Designing a minibinder against a putative pre-16S rRNA nuclease

The target is a putative pre-16S rRNA nuclease from Alphaproteobacteria, or possibly one domain of it. Its binding site combines a largely helical surface, where charged and nonpolar side chains mingle, with a neighbouring patch of strands and loops.

Target sequence: MMINDSKQFREIIPLKNSIIGLDLGKKRIGVAVSDINQKVASPYLVIENKKFAEIVSIIQNIIVERNICAIIIGDPINMDGSIGPKSQSSKTFMNNLSKIVNIPILLWDERLSTVYAEKTLLEADLSRKKRKKIIDKIAASVILQGFLDFLNTS

Starting binder, 70 residues in three helices: MSAEEREEERYRVHVIQIFFYLEEAERRGEPLDPEEERLLRVVRRKKREYAKDPSFRDYIRAFAESYRRR

A model of the two together, with the target as the first chain:
Amino acid sequence: MMINDSKQFREIIPLKNSIIGLDLGKKRIGVAVSDINQKVASPYLVIENKKFAEIVSIIQNIIVERNICAIIIGDPINMDGSIGPKSQSSKTFMNNLSKIVNIPILLWDERLSTVYAEKTLLEADLSRKKRKKIIDKIAASVILQGFLDFLNTS
Amino acid sequence: MSAEEREEERYRVHVIQIFFYLEEAERRGEPLDPEEERLLRVVRRKKREYAKDPSFRDYIRAFAESYRRR
């Protein structure tokens, strides 16, 4: 089930279940999982060099093992708010995934999530290559944490 | 909460997540290169400062428990 509105999404999520966060890349997908109280996101695994069917199989296993109630997919909208090729690819992925999994899926605006990680890495004088490596390892978790923070504001 | 306070919380969360990523790699026996060692020193210092705030200390504990359980 696809839902385009984060406020509607909040209303249908059970209170006591974990949530998956996904960071979609070309050759990898970062996966994060929340605690059962939906307060804390953490990196869970990275799926590398897998076809869609294998990716879905891995995600379905996580859904069962961790009692997942919802999936958040980062939406890489351009910083000016326009929709680029990466955002369109993410929508395509979400559409295909929604045909197979029966839990709610939301595209979540990730424009601010990685900016903060970049700041810390620049303070430590990391090269661009190393910054990307580190960001790729935590991006799914910081995206999901942004959504959890939204959930917990009222 | 102001936009500035939300930005600061998000920044602190990122620092904590980077810290535990690097610490866990080290615990698994993965050697850190010089850039990663610099980063670990930076984020370890920041984590120590952020832990002075009791509410954020609770976040750090919860994240560590969640992260290490996976």
């Amino acid at each position: 089930m696809m839902i385009n509105d984060s406020k509607q999404f909040r209303e249908i999520i059970p209170l006591k279940n974990s949530i998956i966060g996904l960071d979609l890349g070309k050759k990898r997908i970062g996966v994060a999982v929340s605690d059962i109280n939906q307060k804390v996101a953490s990196p869970y695994l990275v799926i590398e060099n897998k076809k869609f069917a294998e990716i879905v199989s891995i995600i379905q296993n996580i859904i069962v093992e961790r009692n997942i109630c919802a999936i958040i997919i980062g939406d890489p909208i351009n910083m000016d708010g326009s929709i680029g090729p990466k955002s369109q690819s993410s929508k395509t992925f979400m559409n295909n995934l929604s045909k197979i999994v029966n839990i709610p899926i939301l595209l979540w605006d990730e424009r601010l999530s990685t900016v903060y990680a970049e700041k810390t890495l620049l303070e430590a004088d990391l090269s661009r290559k190393k910054r990307k490596k580190i960001i790729d390892k935590i991006a799914a978790s910081v995206i999901l944490q942004g959504f959890l923070d939204f959930l917990n504001t009222s | 909460m102001s936009a500035e306070e939300r930005e600061e919380e998000r920044y602190r969360v990122h620092v904590i997540q980077i810290f535990f990523y690097l610490e866990e790699a080290e615990r698994r026996g993965e050697p850190l290169d010089p850039e990663e060692e610099r980063l670990l020193r930076v984020v370890r210092r920041k984590k120590r400062e952020y832990a002075k705030d009791p509410s954020f200390r609770d976040y750090i504990r919860a994240f560590a428990e969640s992260y290490r359980r996976r």

All structures and binding effects described here are computed predictions, not laboratory measurements. Each variant makes one change to the parent, the best binder so far.

1. Problem: Binder Asp33, in the loop before helix 2, forms a salt bridge with target Lys130. Does Asp33→Ser improve, impair, or maintain binding? Solution: It is predicted to impair binding greatly, so the parent stays. Serine still hydrogen-bonds to Lys130, but binder Glu36 also loses its salt bridge to that lysine. A neutral hydroxyl is probably a poor substitute for negative charge here.

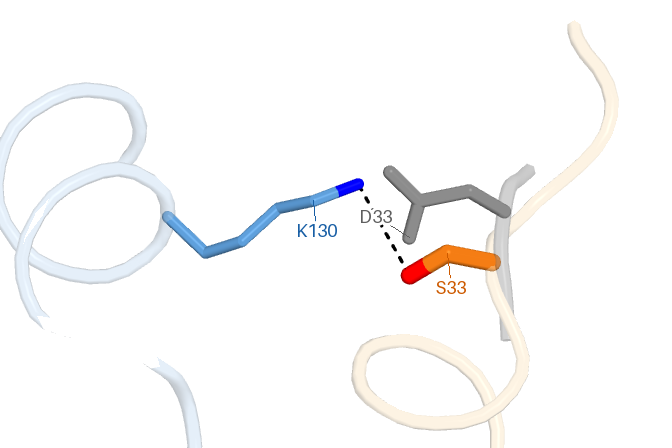
Asp33→Ser beside target Lys130, with the old side chain gray, the new one orange and the target's residues blue. Throughout, dashed lines are the polar contacts of just the one model drawn; only those that persist from model to model count as bonds in the text.

2. Problem: Binder His14, in helix 1, touches target Ser113, Tyr116, Ala117 and Val142, and hydrogen-bonds to the Ser113 backbone. Should you expect His14→Arg to leave binding intact, or change it? Solution: Expect a large change for the better; this variant becomes the parent. Arginine gives up Ser113 and Val142 but reaches target Gln145 and forms a salt bridge with Asp149. Binder Arg10 also gains contact with target Asp149 and Thr153. Arginine's length and positive charge likely suit this acidic spot.

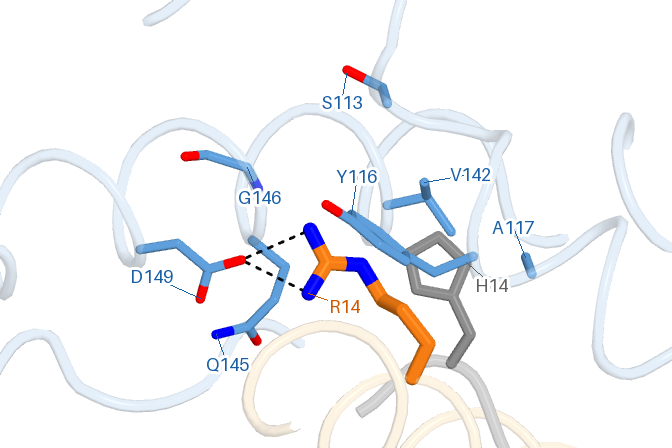
His14→Arg among target Ser113, Tyr116, Ala117, Val142, Gln145 and Asp149.

3. Problem: Binder Glu35, in helix 2, hydrogen-bonds to target Ser127 and rests against Lys130. Does Glu35→Gln compromise recognition of the target? Solution: Yes, predicted recognition suffers, and the change is dropped. Glutamine keeps those contacts and adds target Leu126, so the likely cost is the loss of negative charge beside Lys130.

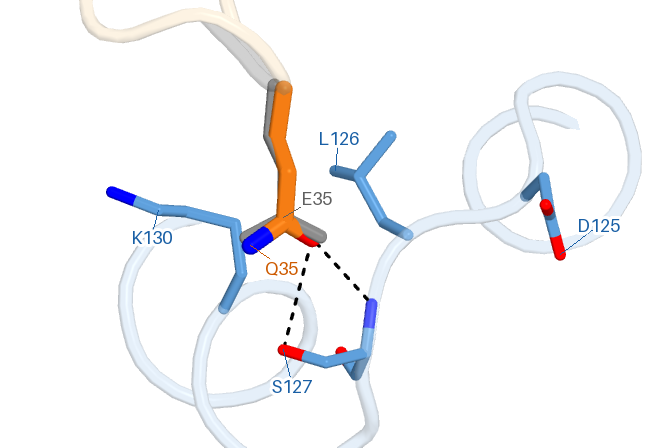
Glu35→Gln with target Asp125, Leu126, Ser127 and Lys130.

4. Problem: Binder Tyr21, in helix 1, lies against target Lys137 and Ile138. Does Tyr21→Leu weaken binding? Solution: Yes, predicted binding is far weaker, so tyrosine stays. Leucine keeps Lys137 but trades Ile138 for target Ile134, while binder Arg10 loses its contacts further along the helix. The broad aromatic ring may help seat the whole helix.

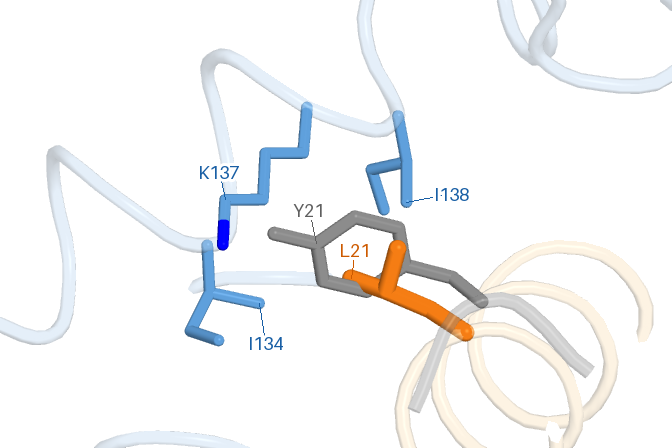
Tyr21→Leu with target Ile134, Lys137 and Ile138.

5. Problem: Binder Arg10, in helix 1, touches target Tyr116 and Asp149 and hydrogen-bonds to Thr153. Will Arg10→Tyr improve, impair, or maintain binding? Solution: It is predicted to maintain binding, and the parent is retained. Tyrosine touches the same residues without the hydrogen bond, suggesting that covering this surface matters more than charge or that particular bond.

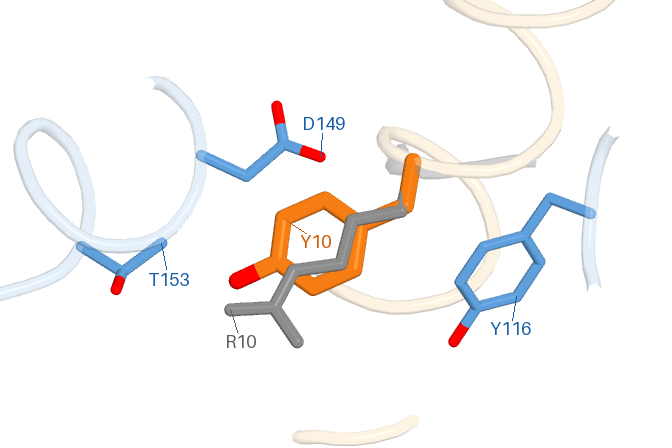
Arg10→Tyr with target Tyr116, Asp149 and Thr153.

6. Problem: Binder Tyr59, in helix 3, leans on target Lys39 and Val40. Should you expect Tyr59→Glu to leave binding intact, or change it? Solution: Expect a change for the worse, so the parent stands. Glutamate loses that packing and sits near target Asp149. Both the missing ring and repulsion between the acids plausibly contribute.

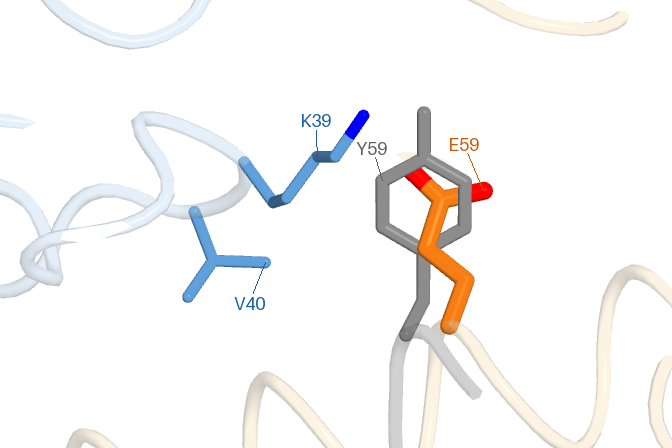
Tyr59→Glu with target Lys39 and Val40.

7. Problem: Binder Arg6, early in helix 1, only grazes target Thr153. Does Arg6→Tyr compromise recognition? Solution: Yes, modelled recognition is severely compromised, and arginine stays. Tyrosine finds no stable partner, and binder Arg10 loses its hold on target Tyr116, Asp149 and Thr153. Position 6's own contacts do not explain so large an effect, which may be indirect.

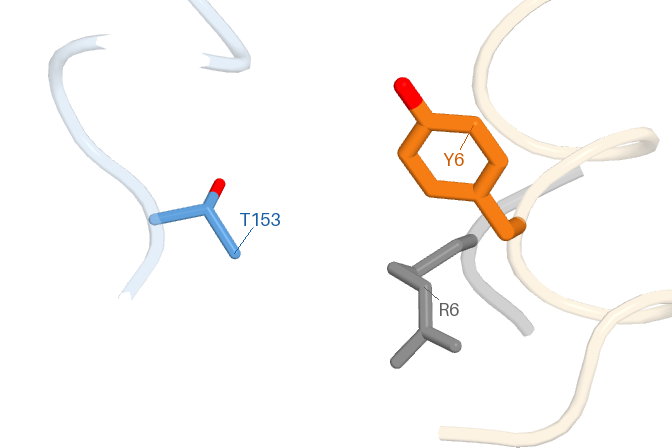
Arg6→Tyr with target Thr153.

8. Problem: Binder Val13, in helix 1, sits against target Gln145. Does Val13→Met weaken binding? Solution: Yes, the prediction is weaker binding, so valine is kept. Methionine still touches Gln145, but binder Gln17 loses its hydrogen bond to the backbone of target Ala41. The longer side chain may nudge its neighbours out of place.

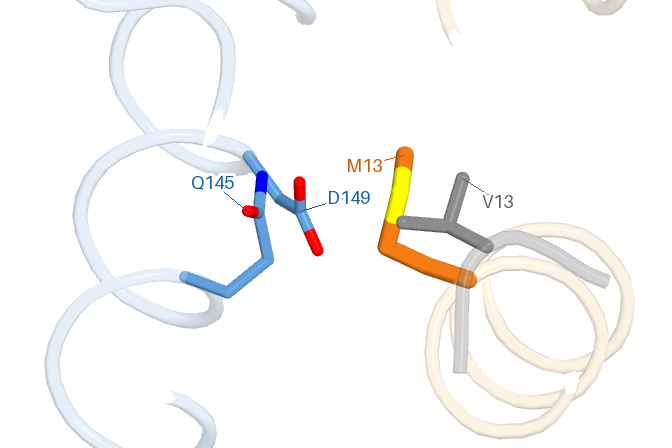
Val13→Met with target Gln145 and Asp149.

9. Problem: Binder Ser66, in helix 3, hydrogen-bonds to target Ser42. Does Ser66→Leu improve, impair, or maintain binding? Solution: It is predicted to improve binding, and this variant becomes the parent. Leucine nestles against target Ser34, Asp35, Val40, Ala41 and Ser42. Burying this strand-and-loop patch apparently outweighs the lost hydrogen bond.

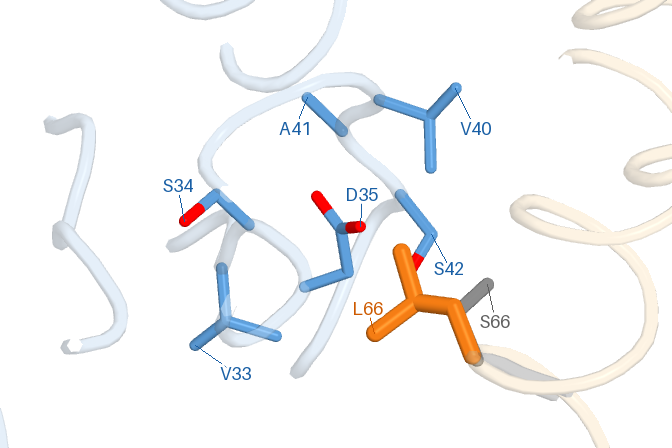
Ser66→Leu among target Val33, Ser34, Asp35, Val40, Ala41 and Ser42.

10. Problem: In the new parent, binder Tyr21 still contacts target Lys137 and Ile138. Should you expect Tyr21→Leu to leave binding intact here, or change it? Solution: Expect it to worsen binding; tyrosine stays. This time leucine keeps both partners and adds target Ile134. Touching more residues seems not to replace the size and shape of the ring.

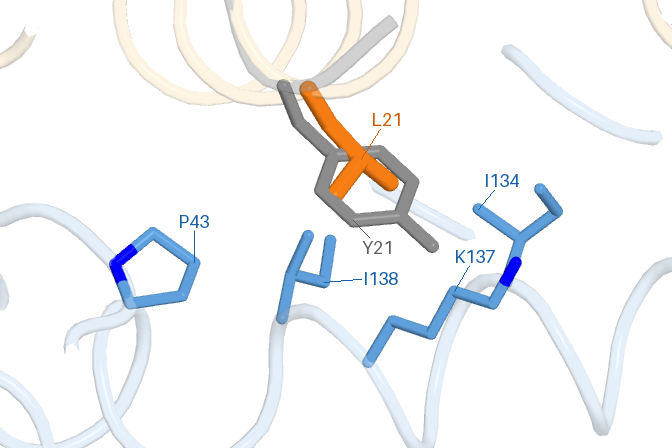
Tyr21→Leu with target Pro43, Ile134, Lys137 and Ile138.

11. Problem: Binder Arg69, at the end of helix 3, hydrogen-bonds through its backbone to target Arg66. Does Arg69→Ala compromise recognition? Solution: No, predicted recognition is about the same, and the parent is retained. Alanine merely brushes target Arg66, which suggests that this peripheral contact and the long binder side chain contribute little.

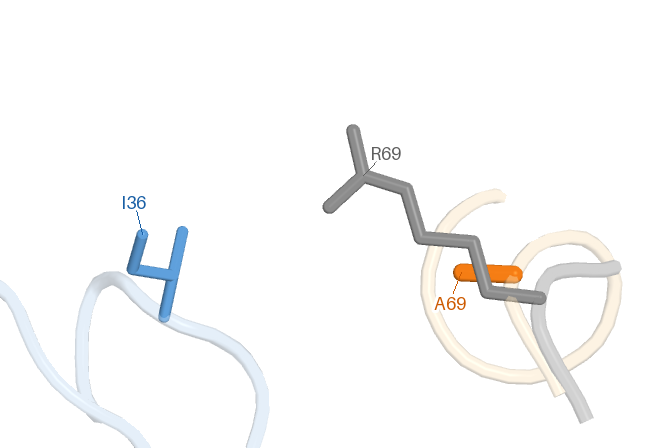
Arg69→Ala with target Ile36.

12. Problem: Binder Tyr11, in helix 1, lies against target Tyr116 and Lys119 and hydrogen-bonds to Glu123. Does Tyr11→Arg weaken binding? Solution: Yes, computed binding weakens, and the change is dropped. Arginine keeps Tyr116 but loses the bond to Glu123 and brings positive charge close to Lys119, which probably repels it.

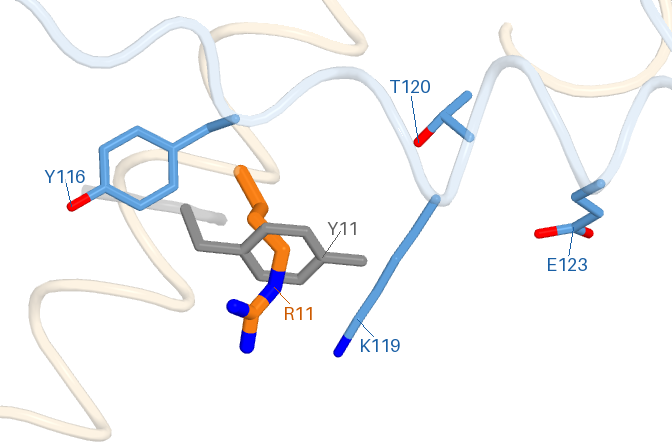
Tyr11→Arg with target Tyr116, Lys119, Thr120 and Glu123.

13. Problem: Binder Val15, in helix 1, touches target Thr120. Will Val15→Ser improve, impair, or maintain binding? Solution: Binding is predicted to hold steady, and the parent stays. Serine hydrogen-bonds to Thr120 instead. Threonine offers both a methyl and a hydroxyl, which may be why either partner serves.

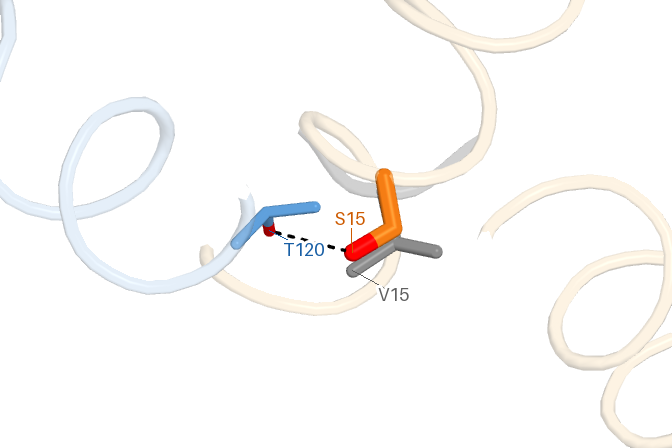
Val15→Ser with target Thr120.

14. Problem: Binder Arg10 still rests on target Tyr116 and Asp149 and bonds to Thr153. Should you expect Arg10→Lys to leave binding intact, or change it? Solution: Expect binding to stay essentially intact; the parent keeps arginine. Lysine holds Tyr116 and Asp149 but loses Thr153. As with tyrosine here, that hydrogen bond appears dispensable.

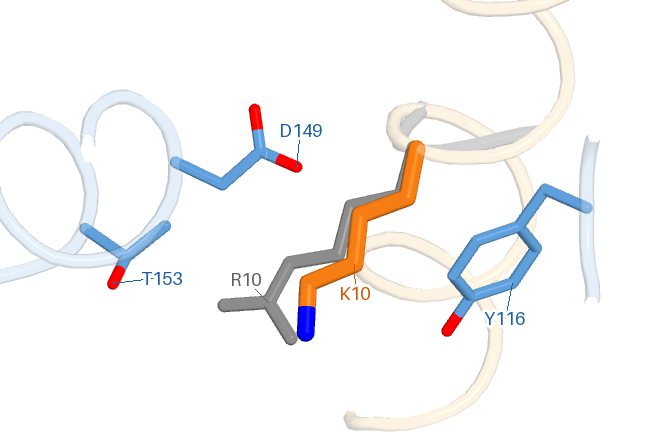
Arg10→Lys with target Tyr116, Asp149 and Thr153.

15. Problem: Binder Ala3, at the start of helix 1, makes no lasting contact with the target. Does Ala3→Pro compromise recognition? Solution: No, modelled recognition is essentially unaffected, and the parent stands. Proline also stays clear of the target. It is often tolerated in a helix's first turn, where its missing amide hydrogen is not needed for helical bonding.

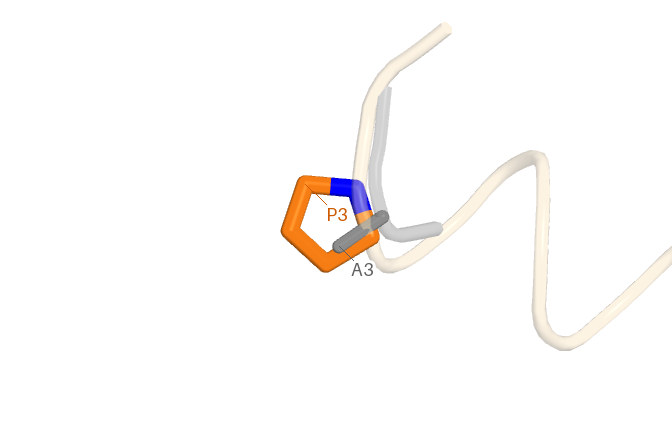
Ala3→Pro, with no target residue near enough to draw.

16. Problem: Binder Glu35 still hydrogen-bonds to target Ser127 and touches Lys130. Does Glu35→Asp weaken binding? Solution: No, predicted binding looks unaffected, and glutamate is kept. Aspartate loses the Ser127 bonds but touches target Leu126 and Lys130. Since glutamine keeps those bonds and fares worse, negative charge is likely what counts.

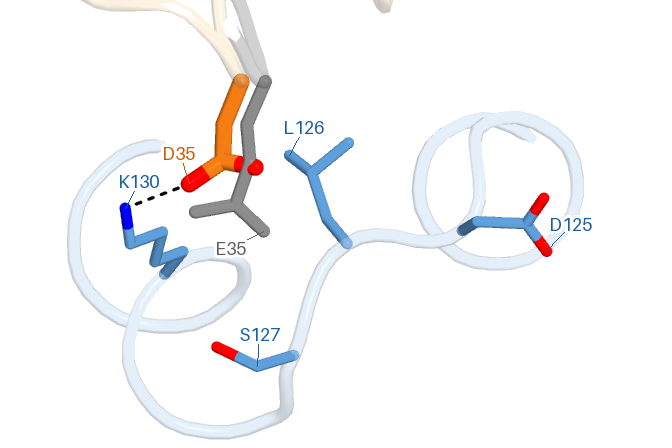
Glu35→Asp with target Asp125, Leu126, Ser127 and Lys130.

The best design carries His14→Arg and Ser66→Leu. It is predicted to bind far better than the starting binder, with a confidently modelled interface.

Final sequence: MSAEEREEERYRVRVIQIFFYLEEAERRGEPLDPEEERLLRVVRRKKREYAKDPSFRDYIRAFAELYRRR

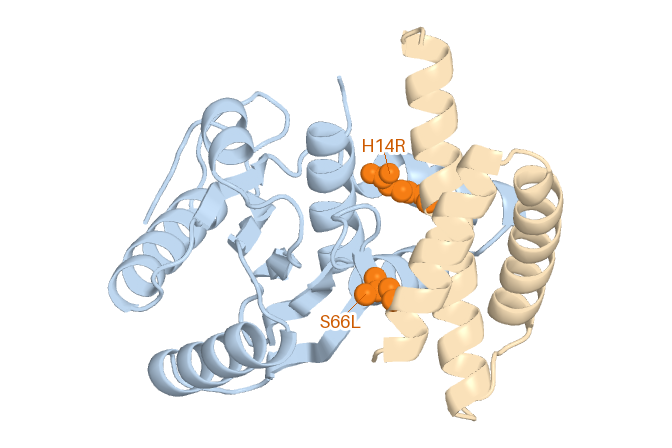
The final complex, with the target pale blue, the binder pale orange and the changed side chains as orange spheres.

The predictions favor a binder that engages this target with all three helices. On helix 1, they favor a long, positive side chain at position 14 to reach target Asp149, tyrosine at 11 against target Tyr116 and Lys119, tyrosine at 21 against target Lys137 and Ile138, and compact valine at 13. Around the start of helix 2, binder positions 33 and 35 do best with acids near target Lys130. On helix 3, leucine at 66 and tyrosine at 59 cover the patch around target Val40.

Binder positions 3, 10, 15 and 69 tolerate the replacements tried. The predictions argue against neutralizing the acids near target Lys130, placing like charges beside target Lys119 or Asp149, shrinking binder Tyr21 to leucine, or lengthening binder Val13 to methionine. They also favor arginine over tyrosine at binder position 6, despite its slight direct contact.